The target was a zinc-ribbon domain-containing protein from a Deltaproteobacteria bacterium.

Target sequence: MSKEGRTPCPECGATNRARALYCLACGAKLTRPAPPVTQTRVDARRLRGWMACFDFDQTGETFLLREGQNVLGAEPREATVLLAAGQGQVAPRHGALRVEPDGGAWATPLDGELRVNGEALPRAGGPLRDGDTLGVGAYTLTVKLLS

Starting minibinder sequence: SSEEEKNLSEKNRIEVKMLFMDLMMKFKMDLKMFRKAKSPSERQFYIARLNKTRRYMELIMEEMPKLAEEYREDMDMLLAEFAIAEKNN

Computed backbone of the complex, before any changes:
């Protein structure tokens, strides 16, 4: 009369079907994570900072920045930093932030204007520093860069 | 220098941990709002926010294994609550 699959939930003990991905009683993930941590990533781009914005969400919205090129834009297939709210004021590939391993960063406008601390950047771009404010269409982003 | 390098690394870890904790708080708040959402567009809005925040928390956990171990139980619980809420909404 057993109804259990063969996979008891390691979190709550409930019986689940053998191939269930989540526990039906508590929602815990039942599949084993395939690569443990330690370090598996070869050449993974490291987290080097983030930006915060409160223009559209009182609790704030965060955008992670990783080492290397970070493309800001409204098109999910083009942007690695997706700025989807902005009422059409963000281009699909609006600009790019290049973050170096040591924490330096350079911002370059692409199809849209970038402002740093209120001043529009030239086409060649300009430096971006920890604590700067980056303007991208209707977004006002406070920049944090890890050093 | 090695003391300065150590201090910078520890400062970075503290700042990233604070970001992670902020993301968890936002996830909890958005999950409460998702449970109360009454329209399909509201539900889609919160699902997108919850999934984005989950991806960011998971990325940070991959970068910081000790942090991941510290919060593993909390994350499992939150993600289970989200999975259950998705089925019920």
């Amino acid at each position: 009369m057993s109804k259990e699959g063969r996979t008891p939930c390691p979190e709550c003990g409930a019986t689940n079907r053998a191939r269930a991905l989540y526990c039906l009683a508590c929602g815990a993930k039942l599949t084993r994570p395939a690569p443990p941590v330690t370090q598996t990533r070869v050449d993974a781009r490291r987290l080097r900072g983030w930006m915060a914005c409160f223009d559209f969400d009182q609790t704030g919205e965060t955008f992670l920045l990783r080492e290397g090129q970070n493309v800001l834009g409204a098109e999910p297939r083009e942007a690695t930093v997706l700025l989807a709210a902005g009422q059409g004021q963000v281009a699909p590939r609006h600009g790019a932030l290049r973050v170096e391993p040591d924490g330096g960063a350079w911002a370059t406008p692409l199809d849209g204007e970038l402002r740093v601390n209120g001043e529009a950047l030239p086409r060649a771009g300009g430096p971006l520093r920890d604590g700067d404010t980056l303007g991208v269409g209707a977004y006002t982003l406070t920049v944090k860069l890890l050093s | 220098s090695s003391e300065e390098e150590k201090n910078l690394s520890e400062k970075n870890r503290i700042e990233v941990k604070m970001l992670f904790m902020d993301l968890m708080m936002k996830f909890k708040m958005d999950l409460k709002m998702f449970r109360k959402a009454k329209s399909p567009s509201e539900r889609q809005f919160y699902i997108a926010r919850l999934n984005k925040t989950r991806r960011y928390m998971e990325l940070i956990m991959e970068e910081m294994p000790k942090l991941a171990e510290e919060y593993r139980e909390d994350m499992d619980m939150l993600l289970a609550e989200f999975a259950i809420a998705e089925k019920n909404n």

All structures and effects described here came from computational prediction and may differ from real binding.

Glutamate 63 to asparagine: predicted binding deteriorated relative to the parent sequence, here the starting design. In the binder's third helix, Glu63 had lain at the fringe of target Arg45, Arg46 and Leu47. Asn63 made a hydrogen bond to the Leu47 backbone as the binder shifted, but this may not have compensated for removing a negative charge near the arginines.

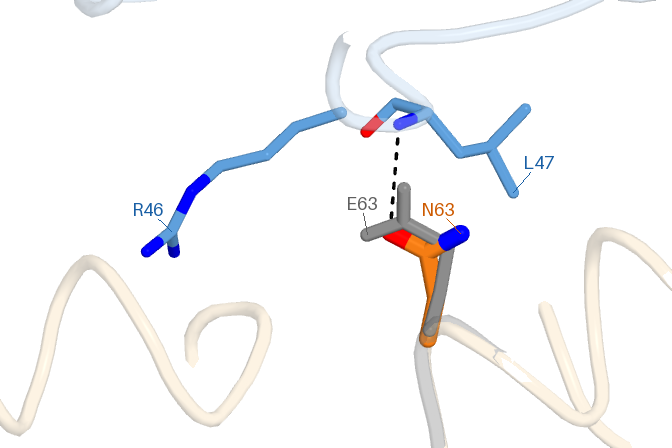
Glutamate 63 to asparagine near target Arg46 and Leu47, with the old binder overlaid on the new pose, the old side chain gray, the new one orange and target residues blue. Here and below, any dashes link polar atoms that lie close in one sampled model; the text follows the consensus of the predictions, so the two can differ.

For asparagine 12 to isoleucine, the predicted consequence was that binding worsened. Asn12, in the second helix, had rested against target Leu146 and hydrogen-bonded to the backbone of Ser147. Isoleucine kept the Leu146 contact, but its hydrocarbon side chain could not supply the bond, a likely cost. The binder also moved, bringing its Glu15 against target Leu146 and its Leu23 against target Thr62, while its Val16 left Leu146.

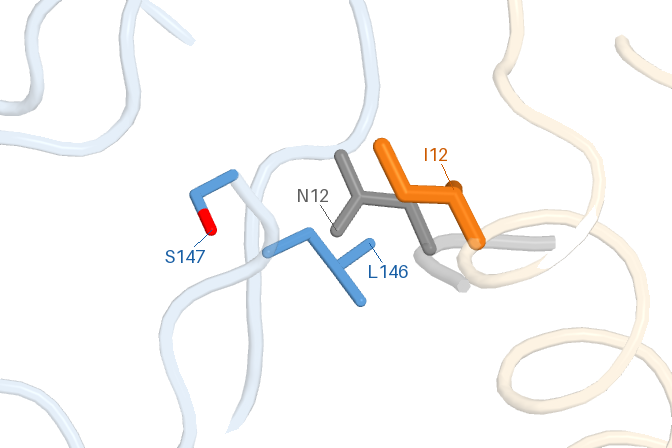
Asparagine 12 to isoleucine, with target Leu146 and Ser147.

Computed for alanine 83 to serine was essentially unaltered binding. Ala83, in the fourth helix, had touched target Tyr22, whereas the more polar serine found no lasting partner in a shifted pose. That small contact appeared dispensable.

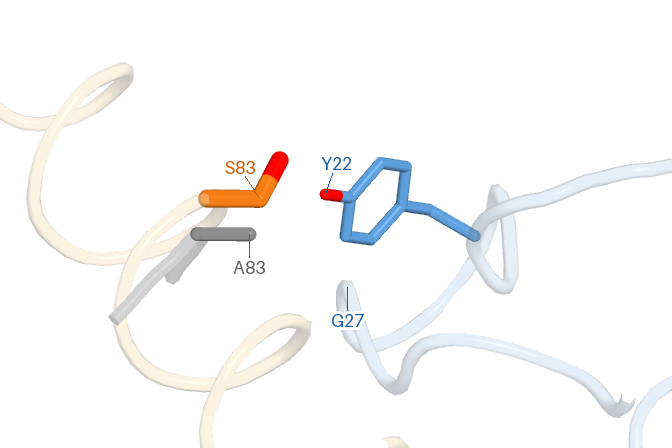
Alanine 83 to serine, with target Tyr22 and Gly27.

The leucine 23 to lysine mutant was predicted to be a much weaker binder than the parent sequence. Leu23, in the second helix, had only grazed target Thr62, yet with lysine the complex could not be modelled reliably. So light a contact did not explain the loss, though a charge may have been hard to accommodate at the interface or among the binder's own helices.

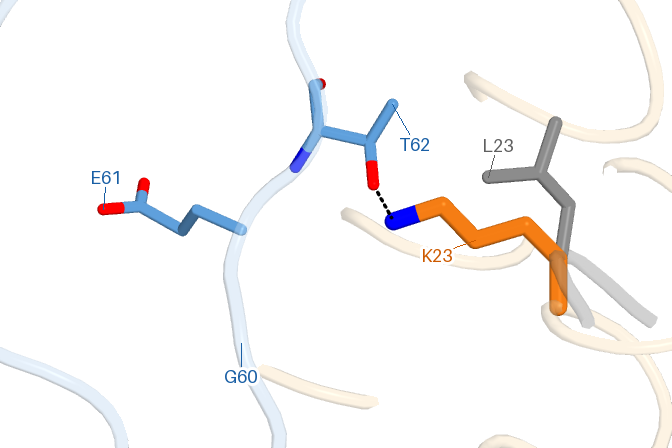
Leucine 23 to lysine, with target Gly60, Glu61 and Thr62.

Changing isoleucine 84 to valine made predicted binding no different. The pose moved, but neither side chain at this fourth-helix position held a persistent contact with the target, so trimming a methyl group presumably took nothing from the interface.

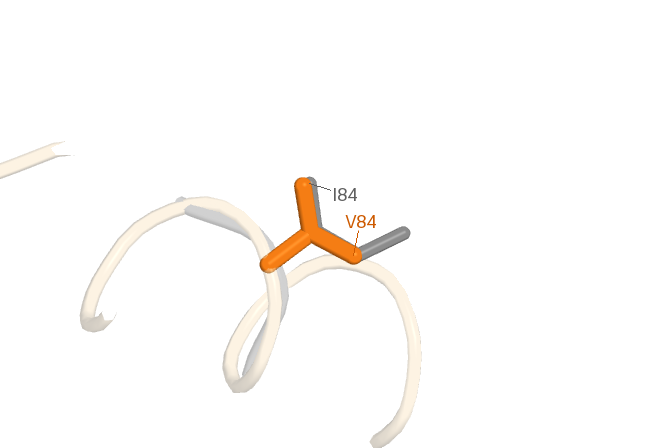
Isoleucine 84 to valine, with the old binder overlaid on the new pose and no target residue near enough to draw.

Aspartate 76 to glutamate: modelled binding held steady. Asp76, also in the fourth helix, had lacked a regular partner, and the longer glutamate just reached target Lys29. As the binder shifted, its Leu79 met target Tyr22. Neither that contact nor the brush between opposite charges seemed to add much.

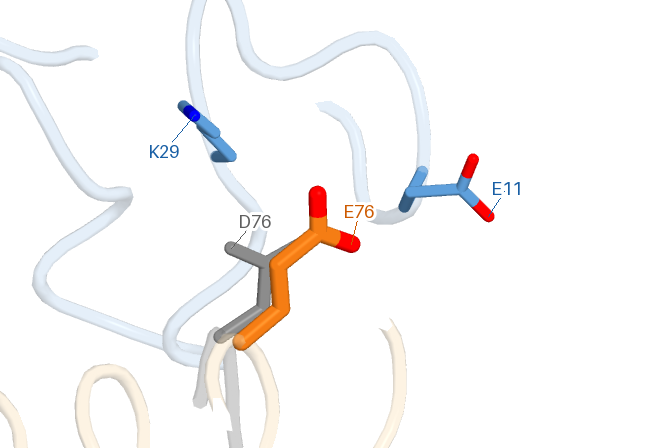
Aspartate 76 to glutamate, with target Glu11 and Lys29.

When the substitution was glutamate 63 to serine, binding was expected to worsen. The short serine retained only a faint contact with target Leu47 and no longer reached Arg45 or Arg46. Both neutral replacements had now fared worse than glutamate, suggesting that its charge, its reach or both suited this basic target loop.

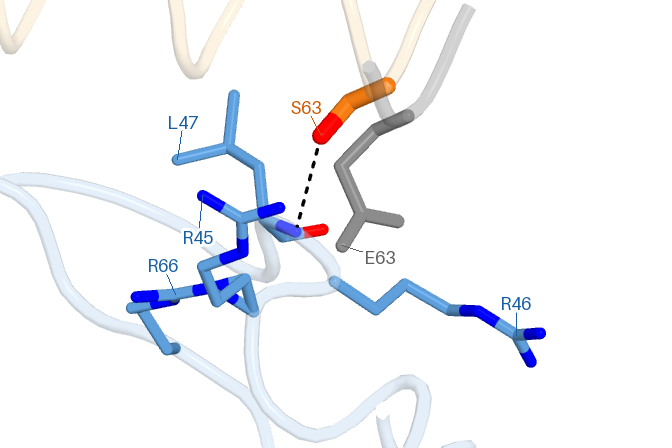
Glutamate 63 to serine, with target Arg45, Arg46, Leu47 and Arg66.

The calculation for valine 16 to isoleucine gave tighter binding. In the second helix, Val16 had nestled against a hydrophobic patch formed by target Leu47, Trp50 and Leu146. Isoleucine, larger by one carbon, kept the leucines but lost Trp50. The binder resettled, with its Leu23 against target Thr62 and its Asp76 and Leu79 against target Tyr22, so the gain may have reflected a better overall seating as much as local fit. This mutant became the parent sequence.

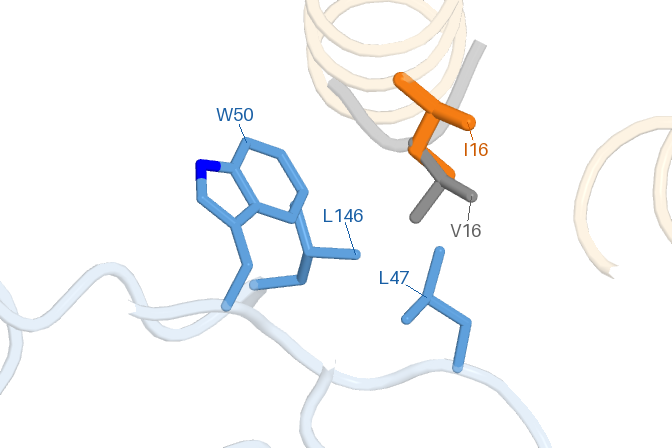
Valine 16 to isoleucine, with target Leu47, Trp50 and Leu146.

Built from that new parent, the glutamate 15 to glutamine mutant was predicted to be neither stronger nor weaker. Glu15, in the second helix, had formed a salt bridge with target Lys144, while neutral glutamine leaned against target Leu146 instead. The pose shifted, and binder Asp76 and Leu79 left target Tyr22. The salt bridge and those contacts were apparently replaceable.

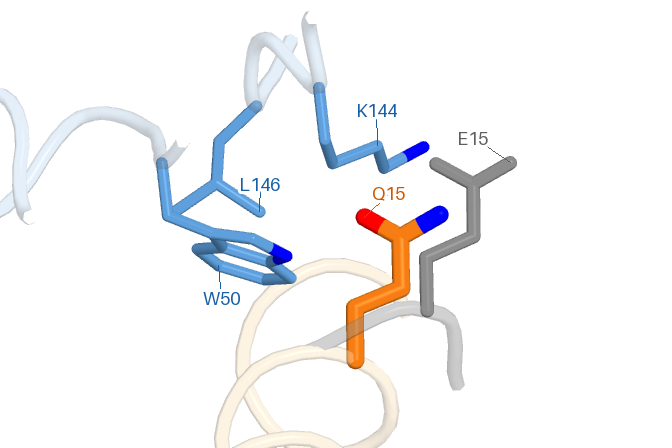
Glutamate 15 to glutamine, with target Trp50, Lys144 and Leu146.

Substituting glutamate 15 to lysine left expected binding about the same. Lysine likewise traded the salt bridge to target Lys144 for contact with Leu146, and in the shifted pose binder Leu59 parted from target Arg66. Tolerance of even a reversed charge suggested that the ion pair contributed little, as is common where water competes for charged groups.

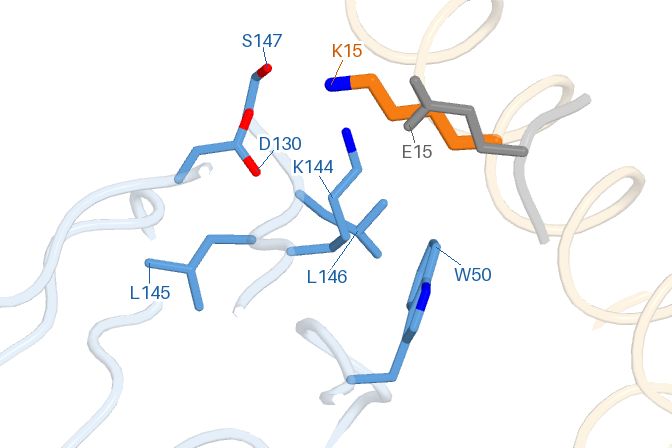
Glutamate 15 to lysine, with nearby target residues including Trp50, Lys144 and Leu146.

Asparagine 12 to leucine: predicted binding deteriorated sharply. Like isoleucine earlier, leucine touched target Leu146 but gave up the hydrogen bond to the Ser147 backbone. Binder Leu79 also lost target Tyr22. Together, these substitutions suggested that a small polar side chain suited the target's chain end better than a hydrophobic one, although the contacts did not explain why leucine cost so much.

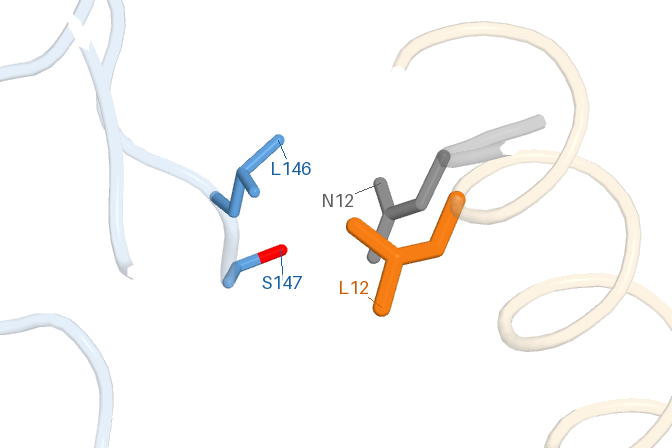
Asparagine 12 to leucine, with target Leu146 and Ser147.

For tyrosine 56 to tryptophan, the prediction was that binding worsened greatly. Tyr56, in the third helix, had lain against target Phe63 and Leu64 and hydrogen-bonded to the Leu64 backbone. With tryptophan, no trustworthy binding arrangement emerged. Its bulkier ring system, lacking the hydroxyl, probably could not reproduce tyrosine's fit along this target strand.

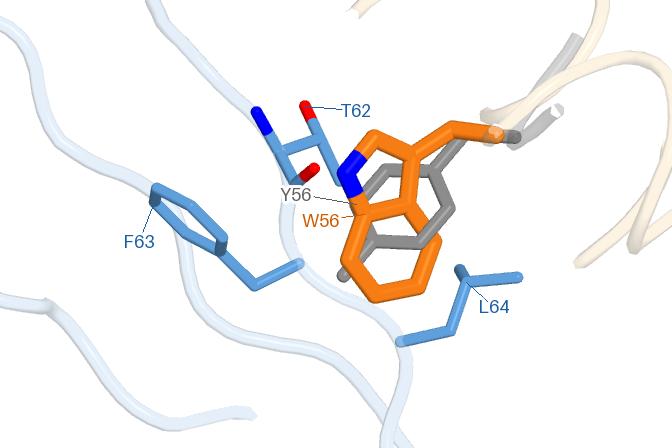
Tyrosine 56 to tryptophan, with target Thr62, Phe63 and Leu64.

Computed for leucine 19 to proline was far weaker binding. Leu19 had pressed against target Trp50 from the second helix, and the mutant's placement on the target was uncertain. Proline lacks the backbone amide hydrogen that a helix needs, so it may have distorted the helix as well as removing the leucine's hydrophobic contact.

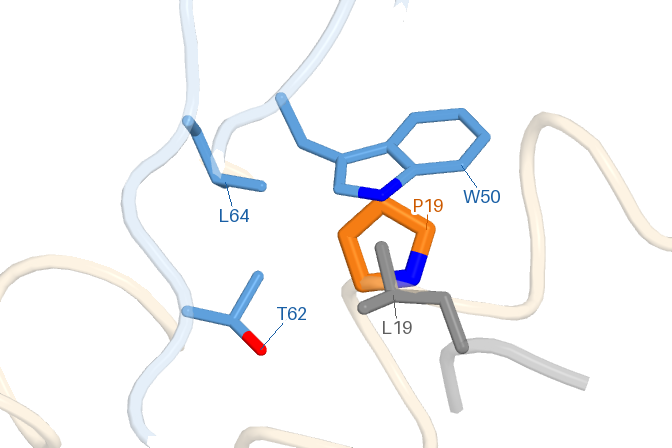
Leucine 19 to proline, with target Trp50, Thr62 and Leu64.

The tyrosine 56 to arginine mutant was, by prediction, a much weaker binder than its parent. Again no dependable complex was obtained. Arginine can donate hydrogen bonds, but it is charged and flexible where tyrosine had offered an aromatic ring to target Phe63 and Leu64. Taken with tryptophan, it implied a need for tyrosine's particular shape and chemistry.

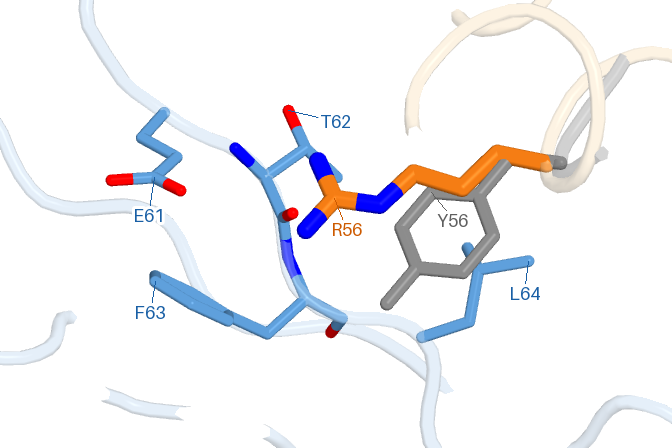
Tyrosine 56 to arginine, with the mutant overlaid on the earlier design's pose beside target Glu61, Thr62, Phe63 and Leu64.

Changing aspartate 76 to serine made no appreciable difference to modelled binding. In this parent, Asp76 had rested against target Tyr22. Serine instead touched target Gly27 and hydrogen-bonded to its backbone. As with glutamate, a new contact from this position brought no clear benefit, suggesting a peripheral role.

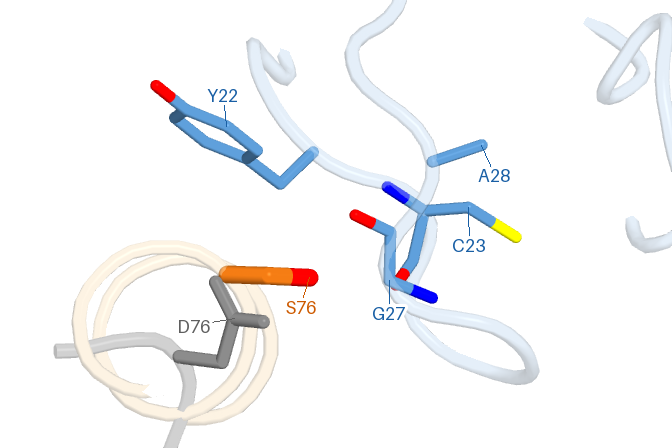
Aspartate 76 to serine, with target Tyr22, Cys23, Gly27 and Ala28.

Methionine 29 to tyrosine: expected binding stayed level. Both residues, in the second helix, lay against Thr59 in a target loop, although the binder shifted and its Leu59 lost target Arg66. The site seemed to have room for an aromatic ring without rewarding it.

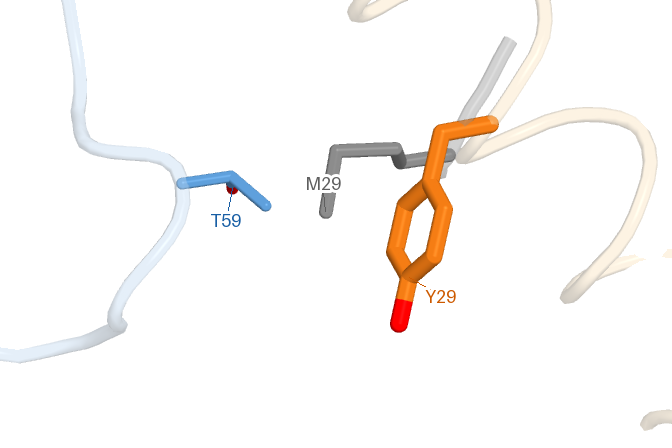
Methionine 29 to tyrosine, with target Thr59.

With glutamate 4 to tyrosine, the predicted consequence was that binding improved. Glu4, in the first helix, had made no sustained contact. Tyrosine lay against target Arg46 and Leu47 and hydrogen-bonded to the Leu47 backbone, while the pose adjusted so that binder Ile16 exchanged target Leu47 for Trp50. A ring able to cover nonpolar surface while offering a hydroxyl probably made a useful anchor of an idle position. The substitution joined Ile16 in the parent sequence.

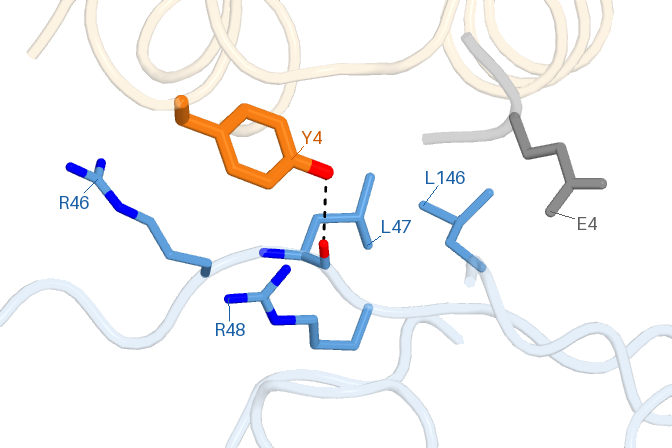
Glutamate 4 to tyrosine, with the old binder overlaid on the new pose near target Arg46, Leu47, Arg48 and Leu146.

The calculation for leucine 59 to phenylalanine showed tighter binding. From the third helix, Leu59 had contacted target Leu64 and Arg66. Phenylalanine kept both and also reached target Leu47, and as the binder shifted, its Ile16 regained Leu47. The larger ring plausibly filled out the hydrophobic cluster around that residue. It was carried forward alongside Tyr4 and Ile16.

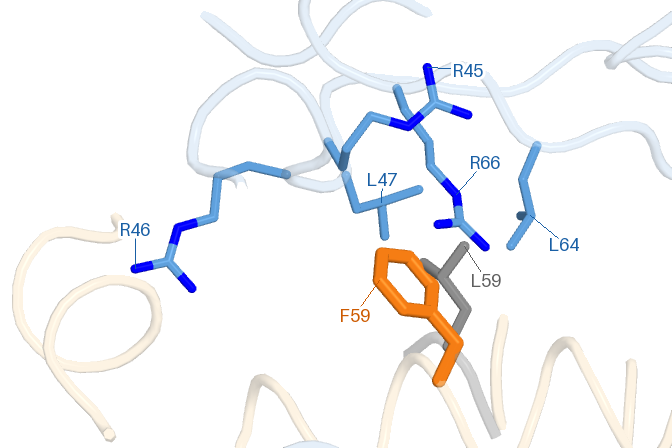
Leucine 59 to phenylalanine, with target Arg45, Arg46, Leu47, Leu64 and Arg66.

The isoleucine 84 to leucine mutant was modelled as neither stronger nor weaker than this parent. Despite a shift in pose, leucine, like isoleucine and valine, stayed out of regular contact with the target, and the substitution was not kept.

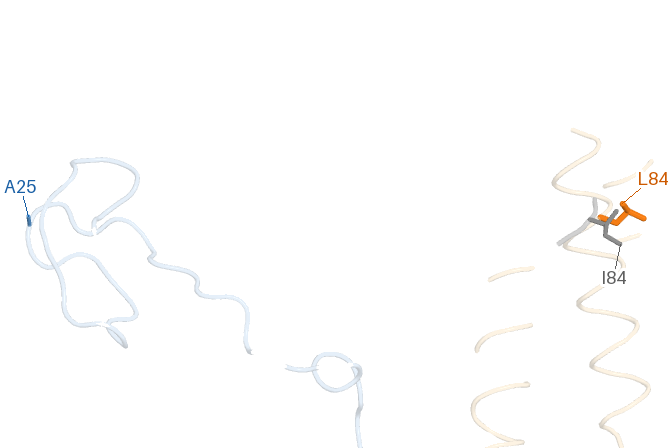
Isoleucine 84 to leucine, with target Ala25.

The best design therefore combined valine 16 to isoleucine, glutamate 4 to tyrosine and leucine 59 to phenylalanine. It was predicted to bind far better than the starting design, with a confidently modelled interface.

Final minibinder sequence: SSEYEKNLSEKNRIEIKMLFMDLMMKFKMDLKMFRKAKSPSERQFYIARLNKTRRYMEFIMEEMPKLAEEYREDMDMLLAEFAIAEKNN

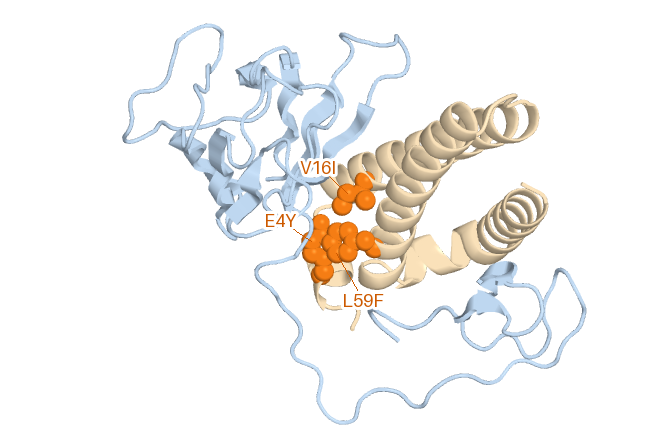
The final complex, with the target pale blue, the binder pale orange and the side chains that differ from the start shown as orange spheres.

For this target, the predictions favored a close hydrophobic fit supported by hydrogen bonds to exposed backbone. Binder Tyr4, Ile16 and Phe59 converged on target Leu47, with Tyr4 also bonding to its backbone, Ile16 extending to Trp50 and Leu146, and Phe59 spanning Leu64 and Arg66. Binder Leu19 covered target Trp50, and Leu23 met Thr62. Position 56 called for tyrosine, which lay along target Phe63 and Leu64 and bonded to the Leu64 backbone.

Among polar positions, the predictions favored glutamate at binder position 63, which ended in a salt bridge with target Arg46, and asparagine at 12, although its bond to Ser147 was absent from the final model. Binder Lys26 bonded to the backbone of target Thr59 and Gly60, and binder Lys52 engaged target Glu61 and the Thr62 backbone, but neither lysine was tested by substitution. Binder positions 15, 29, 76, 83 and 84 tolerated the changes tried without gaining from them. The changes to avoid, according to the predictions, were bulky aliphatic residues at 12, proline at 19, lysine at 23, tryptophan or arginine at 56, and short neutral side chains at 63.